The target is an FHA domain-containing protein, of which the sequence shown may be a single domain.

Target sequence: MSNYRLKGASGPVINQAFKLGVKTLIGRADDCDLRLDVEGMAPRHAEIQENDDGSLVLVNLDPAAETLLNGESVQTANLASGDEIRIANCRWVLQAPGLRPEKVLTKEAVRARRSYIPWLIVGGLLAAATIAWYRGLLPF

Starting binder: GLSIEEFLEEYKGTSYPEELKIVIEVLKEELADPNISEQERKDIEFMILYLEDNLKFYEEAEAAQ

The predicted pose of the binder on its target:
């Protein structure tokens, strides 16, 4: 069984970590593994399933309920580390080190992310520039 | 600065220790600014706690390989 967890990113789950099992049932019912009694949570809302190869699948179990993966409603979807799951007012990020995307960062992708750095305050500017230089973002 | 909601949208999925360390260092520099409000200070401290737990998790995962 792999070392996978959900890290809470909002509301009643903020900053809480939940270790995933081979099957993790999410819902309001007492027999759910990840039990959350919040408005909009179906009794048996969704399930995360680990396959034999260590991959994870998210399954929406209630046709009347909505499960969002990275902002898109899904019925069944493969998961990667860093994916966001939202049910009702609860959001989690999947933390699955062996399922991280095999994306090679390009200079263009790094430059696009750099455009959001101005939101970090001026007090961090020297550190940010040094760090960005190590990552190949800045010419100096 | 960033609200907690904006922070989570940008960084909640960051999973590489090198990147996590960079963001944590920037946040610690922001804490050193005497002009931030008390609410901004609490928000930044939470952001650091959030990322440090992530960093520990991923560092331990890499060390076990």
């Amino acid at each position: 069984m792999s070392n996978y967890r959900l890290k809470g990113a909002s509301g009643p789950v903020i900053n809480q970590a939940f270790k995933l099992g081979v099957k993790t049932l999410i819902g309001r019912a007492d027999d759910c593994d990840l039990r959350l009694d919040v408005e909009g949570m179906a009794p048996r809302h969704a399930e995360i399933q680990e396959n034999d190869d260590g991959s994870l699948v998210l399954v929406n179990l209630d046709p009347a309920a909505e499960t969002l993966l990275n902002g898109e409603s899904v019925q069944t979807a493969n998961l990667a580390s860093g994916d966001e799951i939202r049910i009702a007012n609860c959001r989690w990020v999947l933390q699955a080190p062996g399922l991280r995307p095999e994306k090679v960062l390009t200079k263009e992708a790094v430059r696009a992310r750099r455009s959001y750095i101005p939101w970090l305050i001026v007090g961090g500017l020297l550190a940010a520039a040094t760090i960005a230089w190590y990552r190949g973002l800045l010419p100096f | 600065g960033l609200s907690i909601e904006e922070f989570l949208e940008e960084y909640k999925g960051t999973s590489y220790p090198e990147e996590l360390k960079i963001v944590i260092e920037v946040l610690k520099e922001e804490l050193a600014d005497p002009n931030i409000s008390e609410q901004e200070r609490k928000d930044i401290e939470f952001m650091i706690l959030y990322l440090e737990d992530n960093l520990k998790f991923y560092e331990e995962a890499e060390a076990a390989q």

All structures and binding effects described here are computational predictions, and none has been measured.

The first candidate, L2M/E30N, is predicted to bind better than the starting binder. Neither L2, in the binder's opening loop, nor E30, in helix 2, has a steady target contact. In a shifted pose, M2 grazes target W119, and N30 grazes target W119 and L120. Removing a charge beside these nonpolar residues may help, but such light contacts explain little, and neither edit can be credited alone. This candidate becomes the template, the design on which further edits are made.

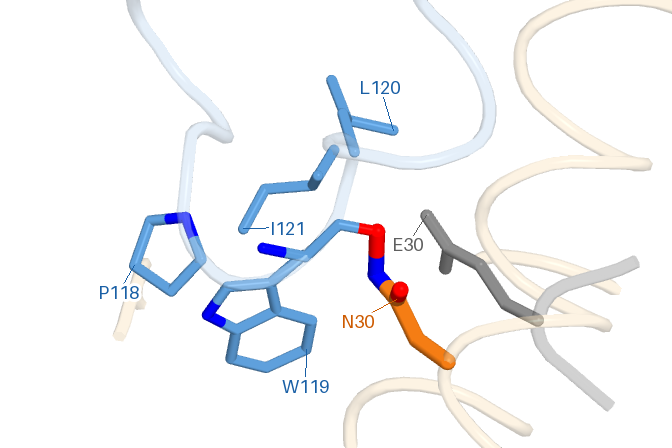
E30N beside target P118, W119, L120 and I121, with the old side chain in gray, the new one in orange and target residues in blue. Throughout, dashed lines are the polar contacts of just the one model drawn; only those that persist from model to model count as bonds in the text.

V26D is predicted to make no real difference to binding. In helix 2, V26 packs against target L120. The aspartate instead forms a salt bridge with target R114, and the shifted pose adds a backbone hydrogen bond between binder E10 and target R113. The polar gains may simply offset the lost hydrophobic contact. The template keeps V26.

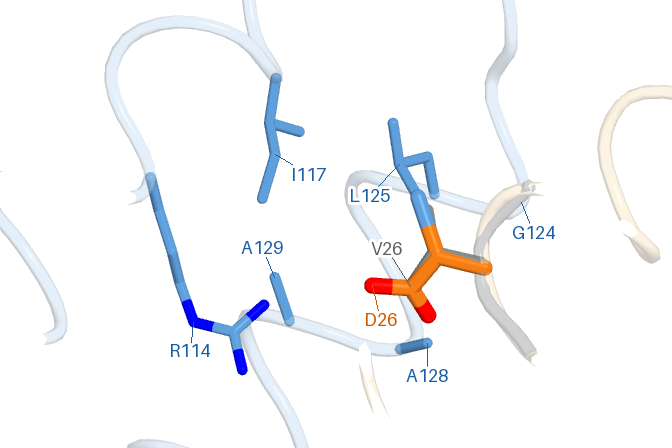
V26D with target R114, I117, A128 and nearby residues, the old binder superposed on the new pose.

With G1W/Y11W, predicted binding weakens relative to the template. Binder position 1 has no steady contact as either glycine or tryptophan. In helix 1, Y11 rests against target Y116, a contact that the larger W11 does not keep. The pose shifts, bringing binder L8 against target A9 but breaking the hydrogen bond from binder N54 to target R5. The added aromatic bulk finds no partner, and both edits are dropped.

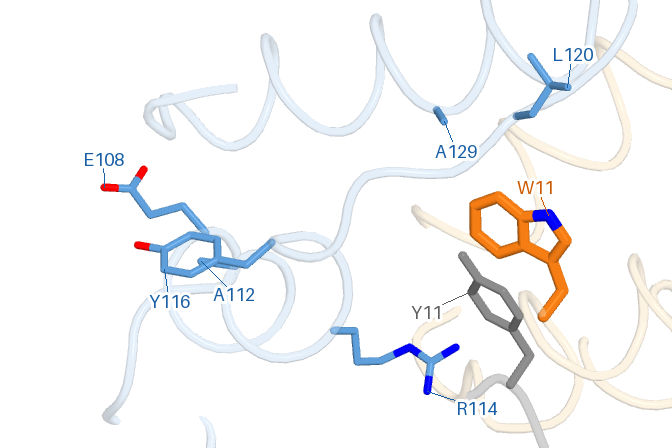
Y11W among target residues including R114, Y116 and L120.

The computed verdict on E19N/N30E is unfavorable. Both positions lie in helix 2, where the template only brushes the target. N19 now hydrogen-bonds to the backbone of target K103 and L105 and packs against V104 and L105, while the restored E30 forms a salt bridge with target R114. Binder M2 and F7 also gain contacts as the pose moves. However, binder L8 leaves target I14, and binder K12 stops packing against target E84 and V93. These losses apparently outweigh the gains, and the template stands.

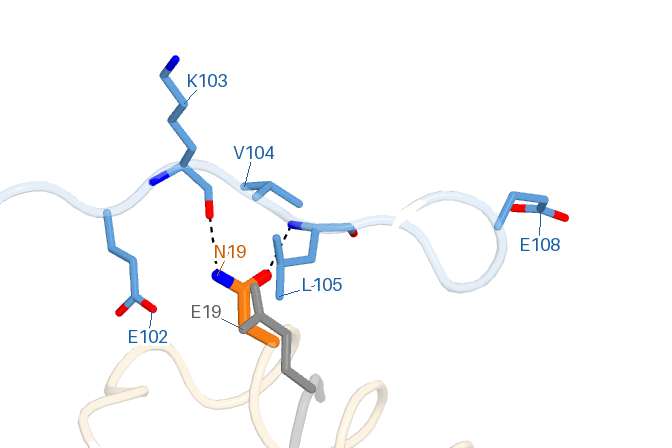
E19N alongside target E102, K103, V104, L105 and E108.

The predicted effect of G13A/F57M on binding is strongly negative. G13, in the loop after helix 1, only skims target V93, whereas F57, in helix 3, lies across target N3, R5, Q95 and P97. The candidate yields no reliable binding pose, so its contacts cannot be described. A flexible methionine may be a poor substitute for a broad, flat ring, although the loop may also need the conformational freedom of glycine. Neither edit is kept.

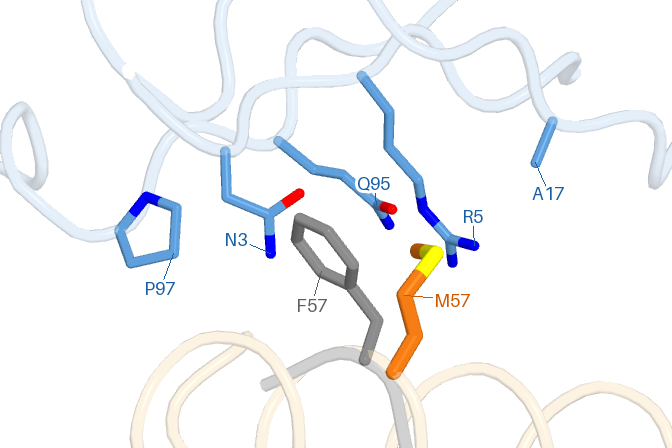
F57M superposed on the template's pose, near target N3, R5, Q95 and P97.

E10W/T14S is expected to bind about as well as the template. E10, in helix 1, lightly touches target S115, but W10 has no steady partner, and neither threonine nor serine has one at loop position 14. In the shifted pose, binder E5 hydrogen-bonds to the backbone of target G11, binder L8 meets target A9, and binder E9 pairs with target R86. Against this, binder K12 loses its salt bridge to target E84, and binder N54 its hydrogen bond to target R5. The exchange appears even, and the template is unchanged.

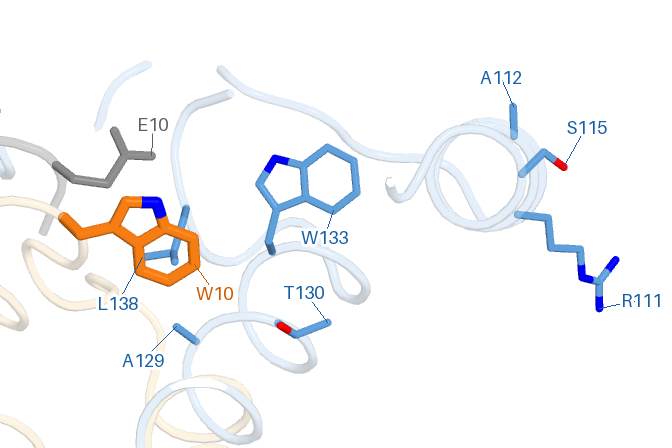
E10W with target R111, A112, S115, W133 and neighboring residues.

Against the target, E62L performs far worse than the template in the predictions. E62, near the end of helix 3, forms a salt bridge with target R100. Leucine cannot pair with an arginine in this way, and the candidate has no dependable pose. Because this is a single edit, the result points to the value of the glutamate, which is retained.

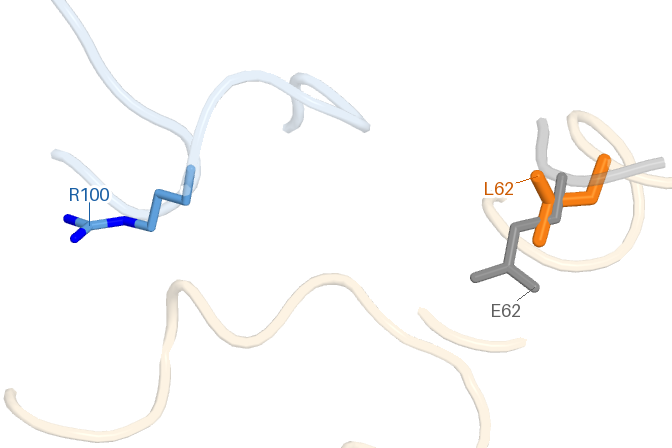
E62L and target R100.

L8M/E9S is predicted to reduce binding. In helix 1, methionine preserves the packing of L8 against target I14. E9 forms a salt bridge with target R91, despite lying near the like-charged target E84, whereas S9 makes no steady contact in the shifted pose. The lost bridge is a plausible cause, but a poorer fit of methionine cannot be excluded. Both edits are discarded.

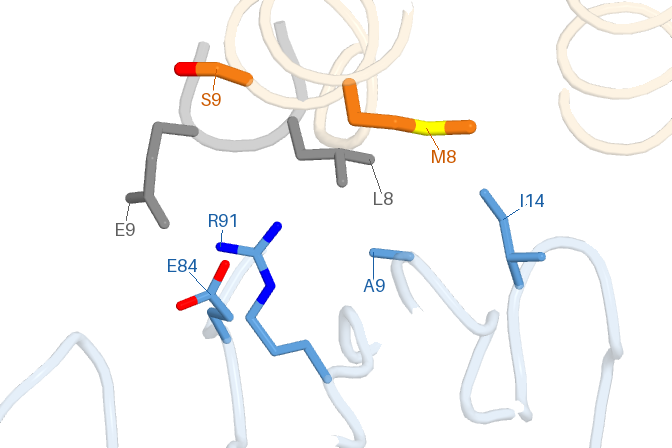
L8M/E9S facing target A9, I14, E84 and R91.

For Y16E/F57N, modelled binding is greatly weakened. The binder's loop residue Y16 packs against target R100 and K103 and hydrogen-bonds to the backbone of P101, while F57 covers the target patch around Q95 and P97. With both rings replaced by polar side chains, no trustworthy pose emerges. F57 is common to this candidate and G13A/F57M, which suggests that its ring matters, although neither isolates it. The template stays as it is.

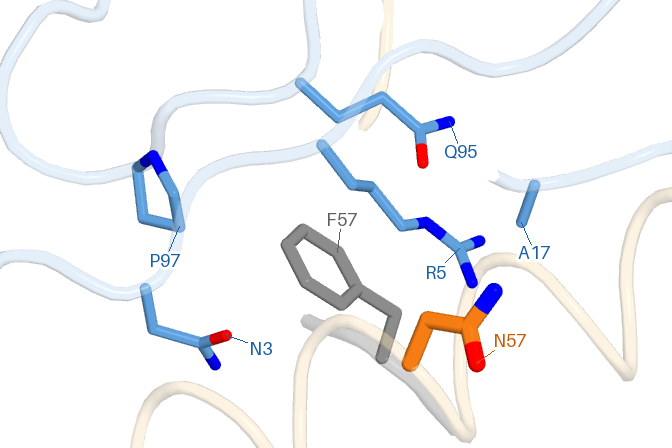
F57N superposed on the template's pose, beside target N3, R5, A17, Q95 and P97.

The prediction for E62K is unfavorable. Reversing the charge in helix 3 removes the salt bridge to target R100 and leaves K62 without a steady contact. The pose shifts, and binder K12 no longer packs against target E84. Leucine and lysine both give up the acidic group, so its loss is the simplest shared explanation, though the contacts do not show why leucine fares worse. E62 remains.

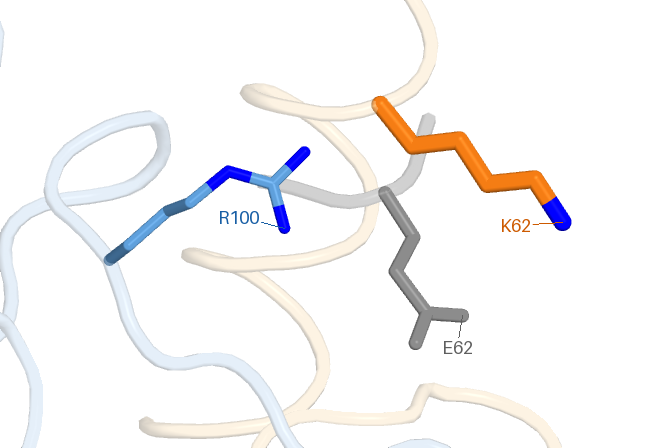
E62K with target R100.

Y16N/L49E has a positive effect on predicted binding. The loop residue N16 gives up all the contacts of Y16 with target R100, P101 and K103. In helix 3, L49 has no steady contact, and E49 just reaches target N15 in a shifted pose. These contacts do not explain the gain, which cannot be assigned to either edit. Y16 is evidently dispensable in this combination, which adds to the suspicion that F57N harms the earlier pair. Both edits enter the template.

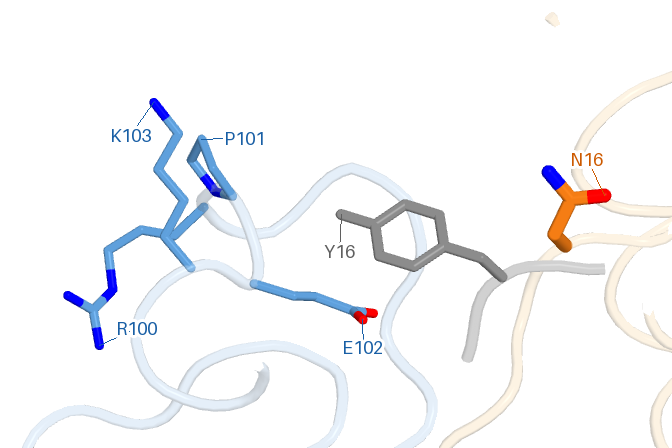
Y16N near target R100, P101, E102 and K103.

E9G/Y50R is expected to bind much more loosely than the new template. E9G removes the salt bridge to target R91 and puts a poor helix former into helix 1. In helix 3, Y50 packs against target K7 and N15, makes a backbone hydrogen bond with K7, and bonds to the backbone of target G8. Arginine would bring positive charge close to that lysine. Either edit could account for the absence of a reliable pose, and neither is adopted.

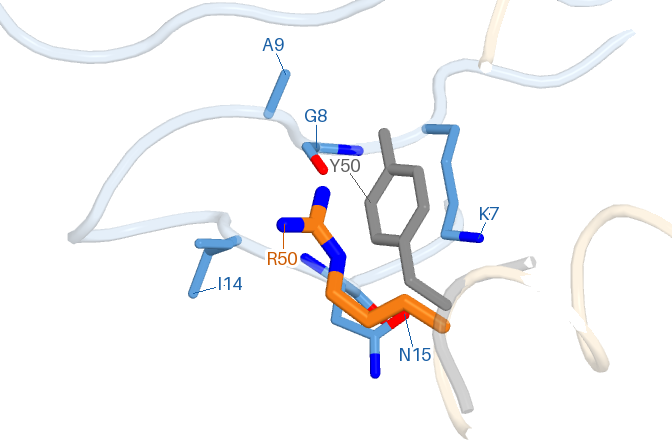
Y50R superposed on the template's pose, with target K7, G8, A9, I14 and N15.

Against the target, D53W is predicted to perform far worse than the template. From helix 3, D53 forms salt bridges with target R5 and K7. Tryptophan cannot make them, and the binder takes a different pose, with W53 against target N3, Y4, R5, Q95 and P97. Even this broad packing seems unable to replace a carboxylate set against basic side chains. D53 is kept.

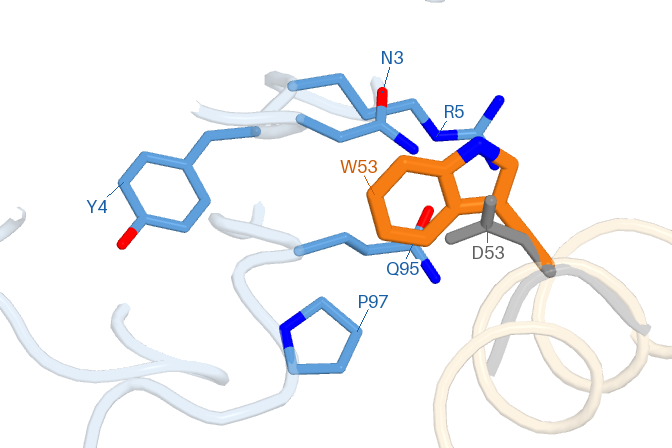
D53W with target N3, Y4, R5, Q95 and P97, the old binder superposed on the new pose.

K12S is predicted to enhance binding. In the loop after helix 1, K12 packs against target A9 and V93 and forms a salt bridge with target E84, but it also sits near the positive target R91. The small, neutral serine only grazes A9, R91 and V93, and the shifted pose also takes binder E9 away from the like-charged target E84. Relief of these repulsions may be worth more than the lost bridge and packing. K12S joins the template.

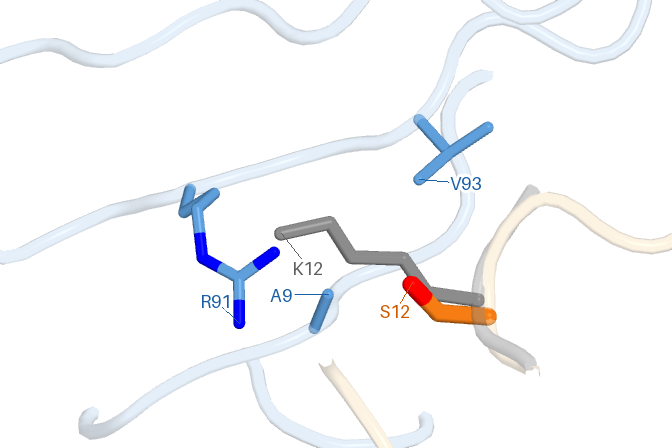
K12S with target A9, R91 and V93, the old binder superposed on the new pose.

With E49R/N54D, computed binding falls below that of the template. Both edits are in helix 3. R49 loses the light contact of E49 with target N15. N54 hydrogen-bonds to target R5, K7 and Q95; in the shifted pose, D54 keeps the bond to Q95 and turns the others into salt bridges. This apparent gain leaves the outcome unexplained. A second acid beside binder D53 may be costly, or R49 may suit the basic target surface poorly. Neither edit is carried forward.

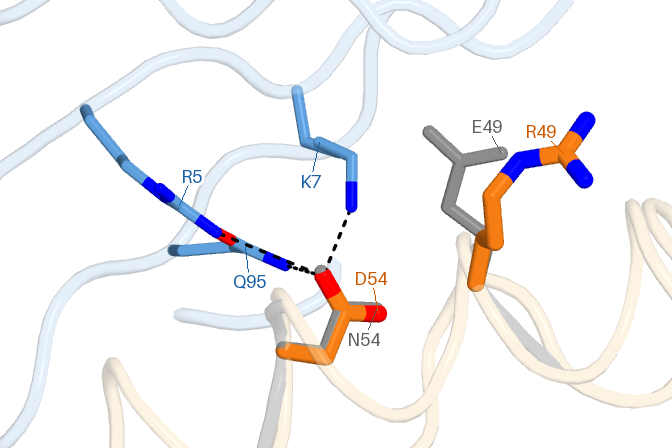
E49R/N54D with target R5, K7 and Q95, the old binder superposed on the new pose.

The computed verdict on D53Q is strongly unfavorable. Glutamine is polar but uncharged, and the salt bridges from helix 3 to target R5 and K7 give way to glancing contacts with these residues and target N15. As the pose shifts, binder Y50 also loses its backbone hydrogen bond with target K7. Taken with D53W, this suggests that the position needs negative charge, for which neither bulk nor polarity compensates. The template retains D53.

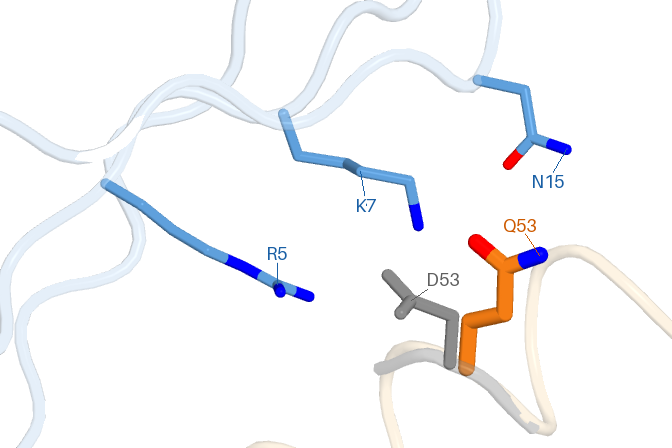
D53Q beside target R5, K7 and N15.

The effect of L8F on predicted binding is sharply negative. In helix 1, L8 packs against target A9 and I14. Phenylalanine is also hydrophobic, yet in the shifted pose it loses I14 and only brushes target A9 and R91. The site probably selects for shape, with the rigid ring fitting less well than leucine or methionine, both of which reach I14. L8 stays.

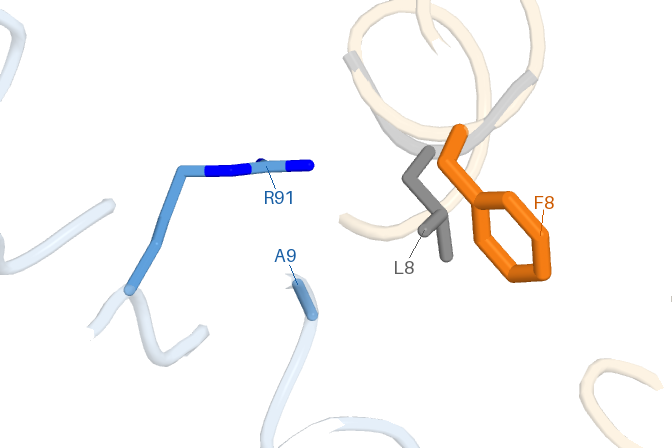
L8F with target A9 and R91, the old binder superposed on the new pose.

F46L/Y50H is likely, by the predictions, to be a much looser binder than the template. In helix 3, F46 packs against target I14 and N15, whereas L46 has only a backbone hydrogen bond with N15. H50 keeps the tyrosine's contacts with target K7 and N15 and adds a hydrogen bond to N15, but loses the one to the backbone of target G8. The shifted pose brings binder E5 against target S10 and binder S12 against target K7, and returns binder E9 to the vicinity of target E84. The smaller side chains probably cover this surface less well, though their separate effects are unknown. Both edits are set aside.

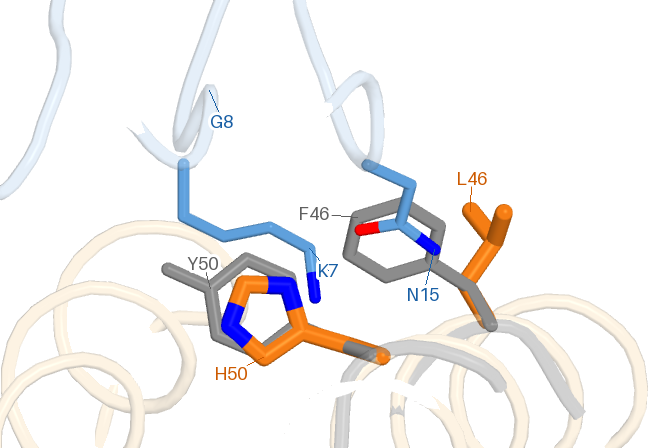
F46L/Y50H with target K7, G8 and N15, the old binder superposed on the new pose.

Against the target, Y50E performs far worse than the template in the modelling, and no reliable pose is found. A glutamate in helix 3 might seem a good partner for target K7, but it lacks the ring that packs against K7 and N15, as well as the tyrosine's reach to the backbone of target G8. This single edit supports a need for tyrosine's shape and hydrogen bonding, consistent with the candidates containing Y50R and Y50H. Y50 is retained.

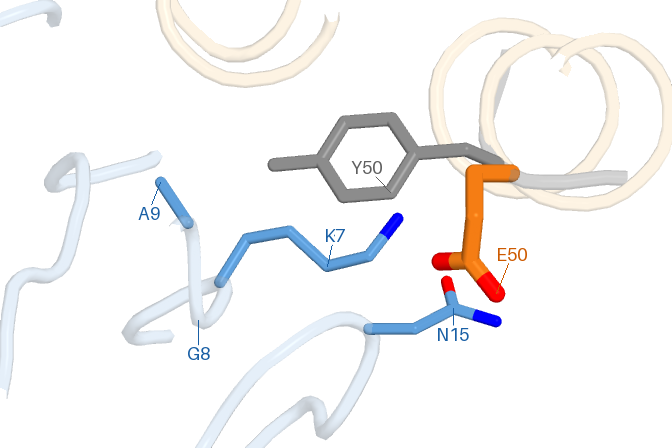
Y50E superposed on the template's pose, near target K7, G8, A9 and N15.

The best design overall carries L2M/K12S/Y16N/E30N/L49E. It is predicted to bind far better than the starting binder, and its interface is modelled with confidence.

Final binder: GMSIEEFLEEYSGTSNPEELKIVIEVLKENLADPNISEQERKDIEFMIEYLEDNLKFYEEAEAAQ

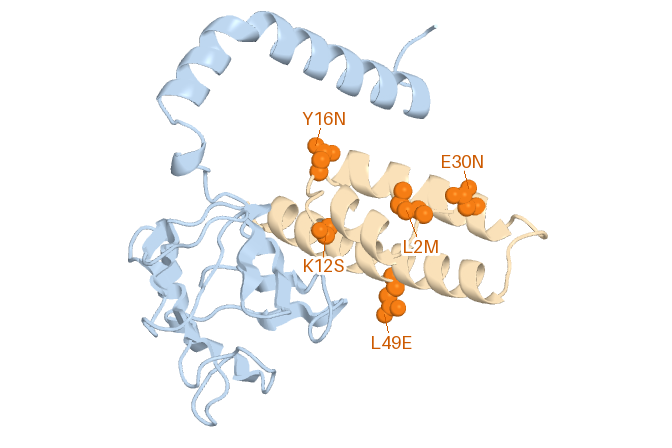
The final complex, with the target in pale blue, the binder in pale orange and the side chains that differ from the start as orange spheres.

The predictions favor a binder that presents one face of helix 3 to the target's strand residues R5, K7, G8, N15 and Q95 and the loop residues I14 and P97. The clearest preferences are for tyrosine at binder position 50, against target K7, G8 and N15; aspartate at 53, paired with target R5 and K7; and, from helix 1, leucine at 8, against target A9 and I14. Evidence from paired edits also favors phenylalanine at 46, over target I14 and N15; asparagine at 54, bonded to target R5, K7 and Q95; and phenylalanine at 57, over target R5, Q95 and P97. Binder Y58 and A61, which are never varied, complete the packing around target P97.

Around this core, the predictions favor a small, neutral serine over lysine at binder position 12, near target R91. They also favor keeping glutamate at 62 and, less certainly, at 9, although neither is among the final design's main contacts. They disfavor removing the charge at 53, enlarging the leucine at 8 to a ring, or replacing the aromatic residues of helix 3. New salt bridges or added bulk elsewhere do not in themselves improve predicted binding, and the gains all come from edits that leave these core residues in place.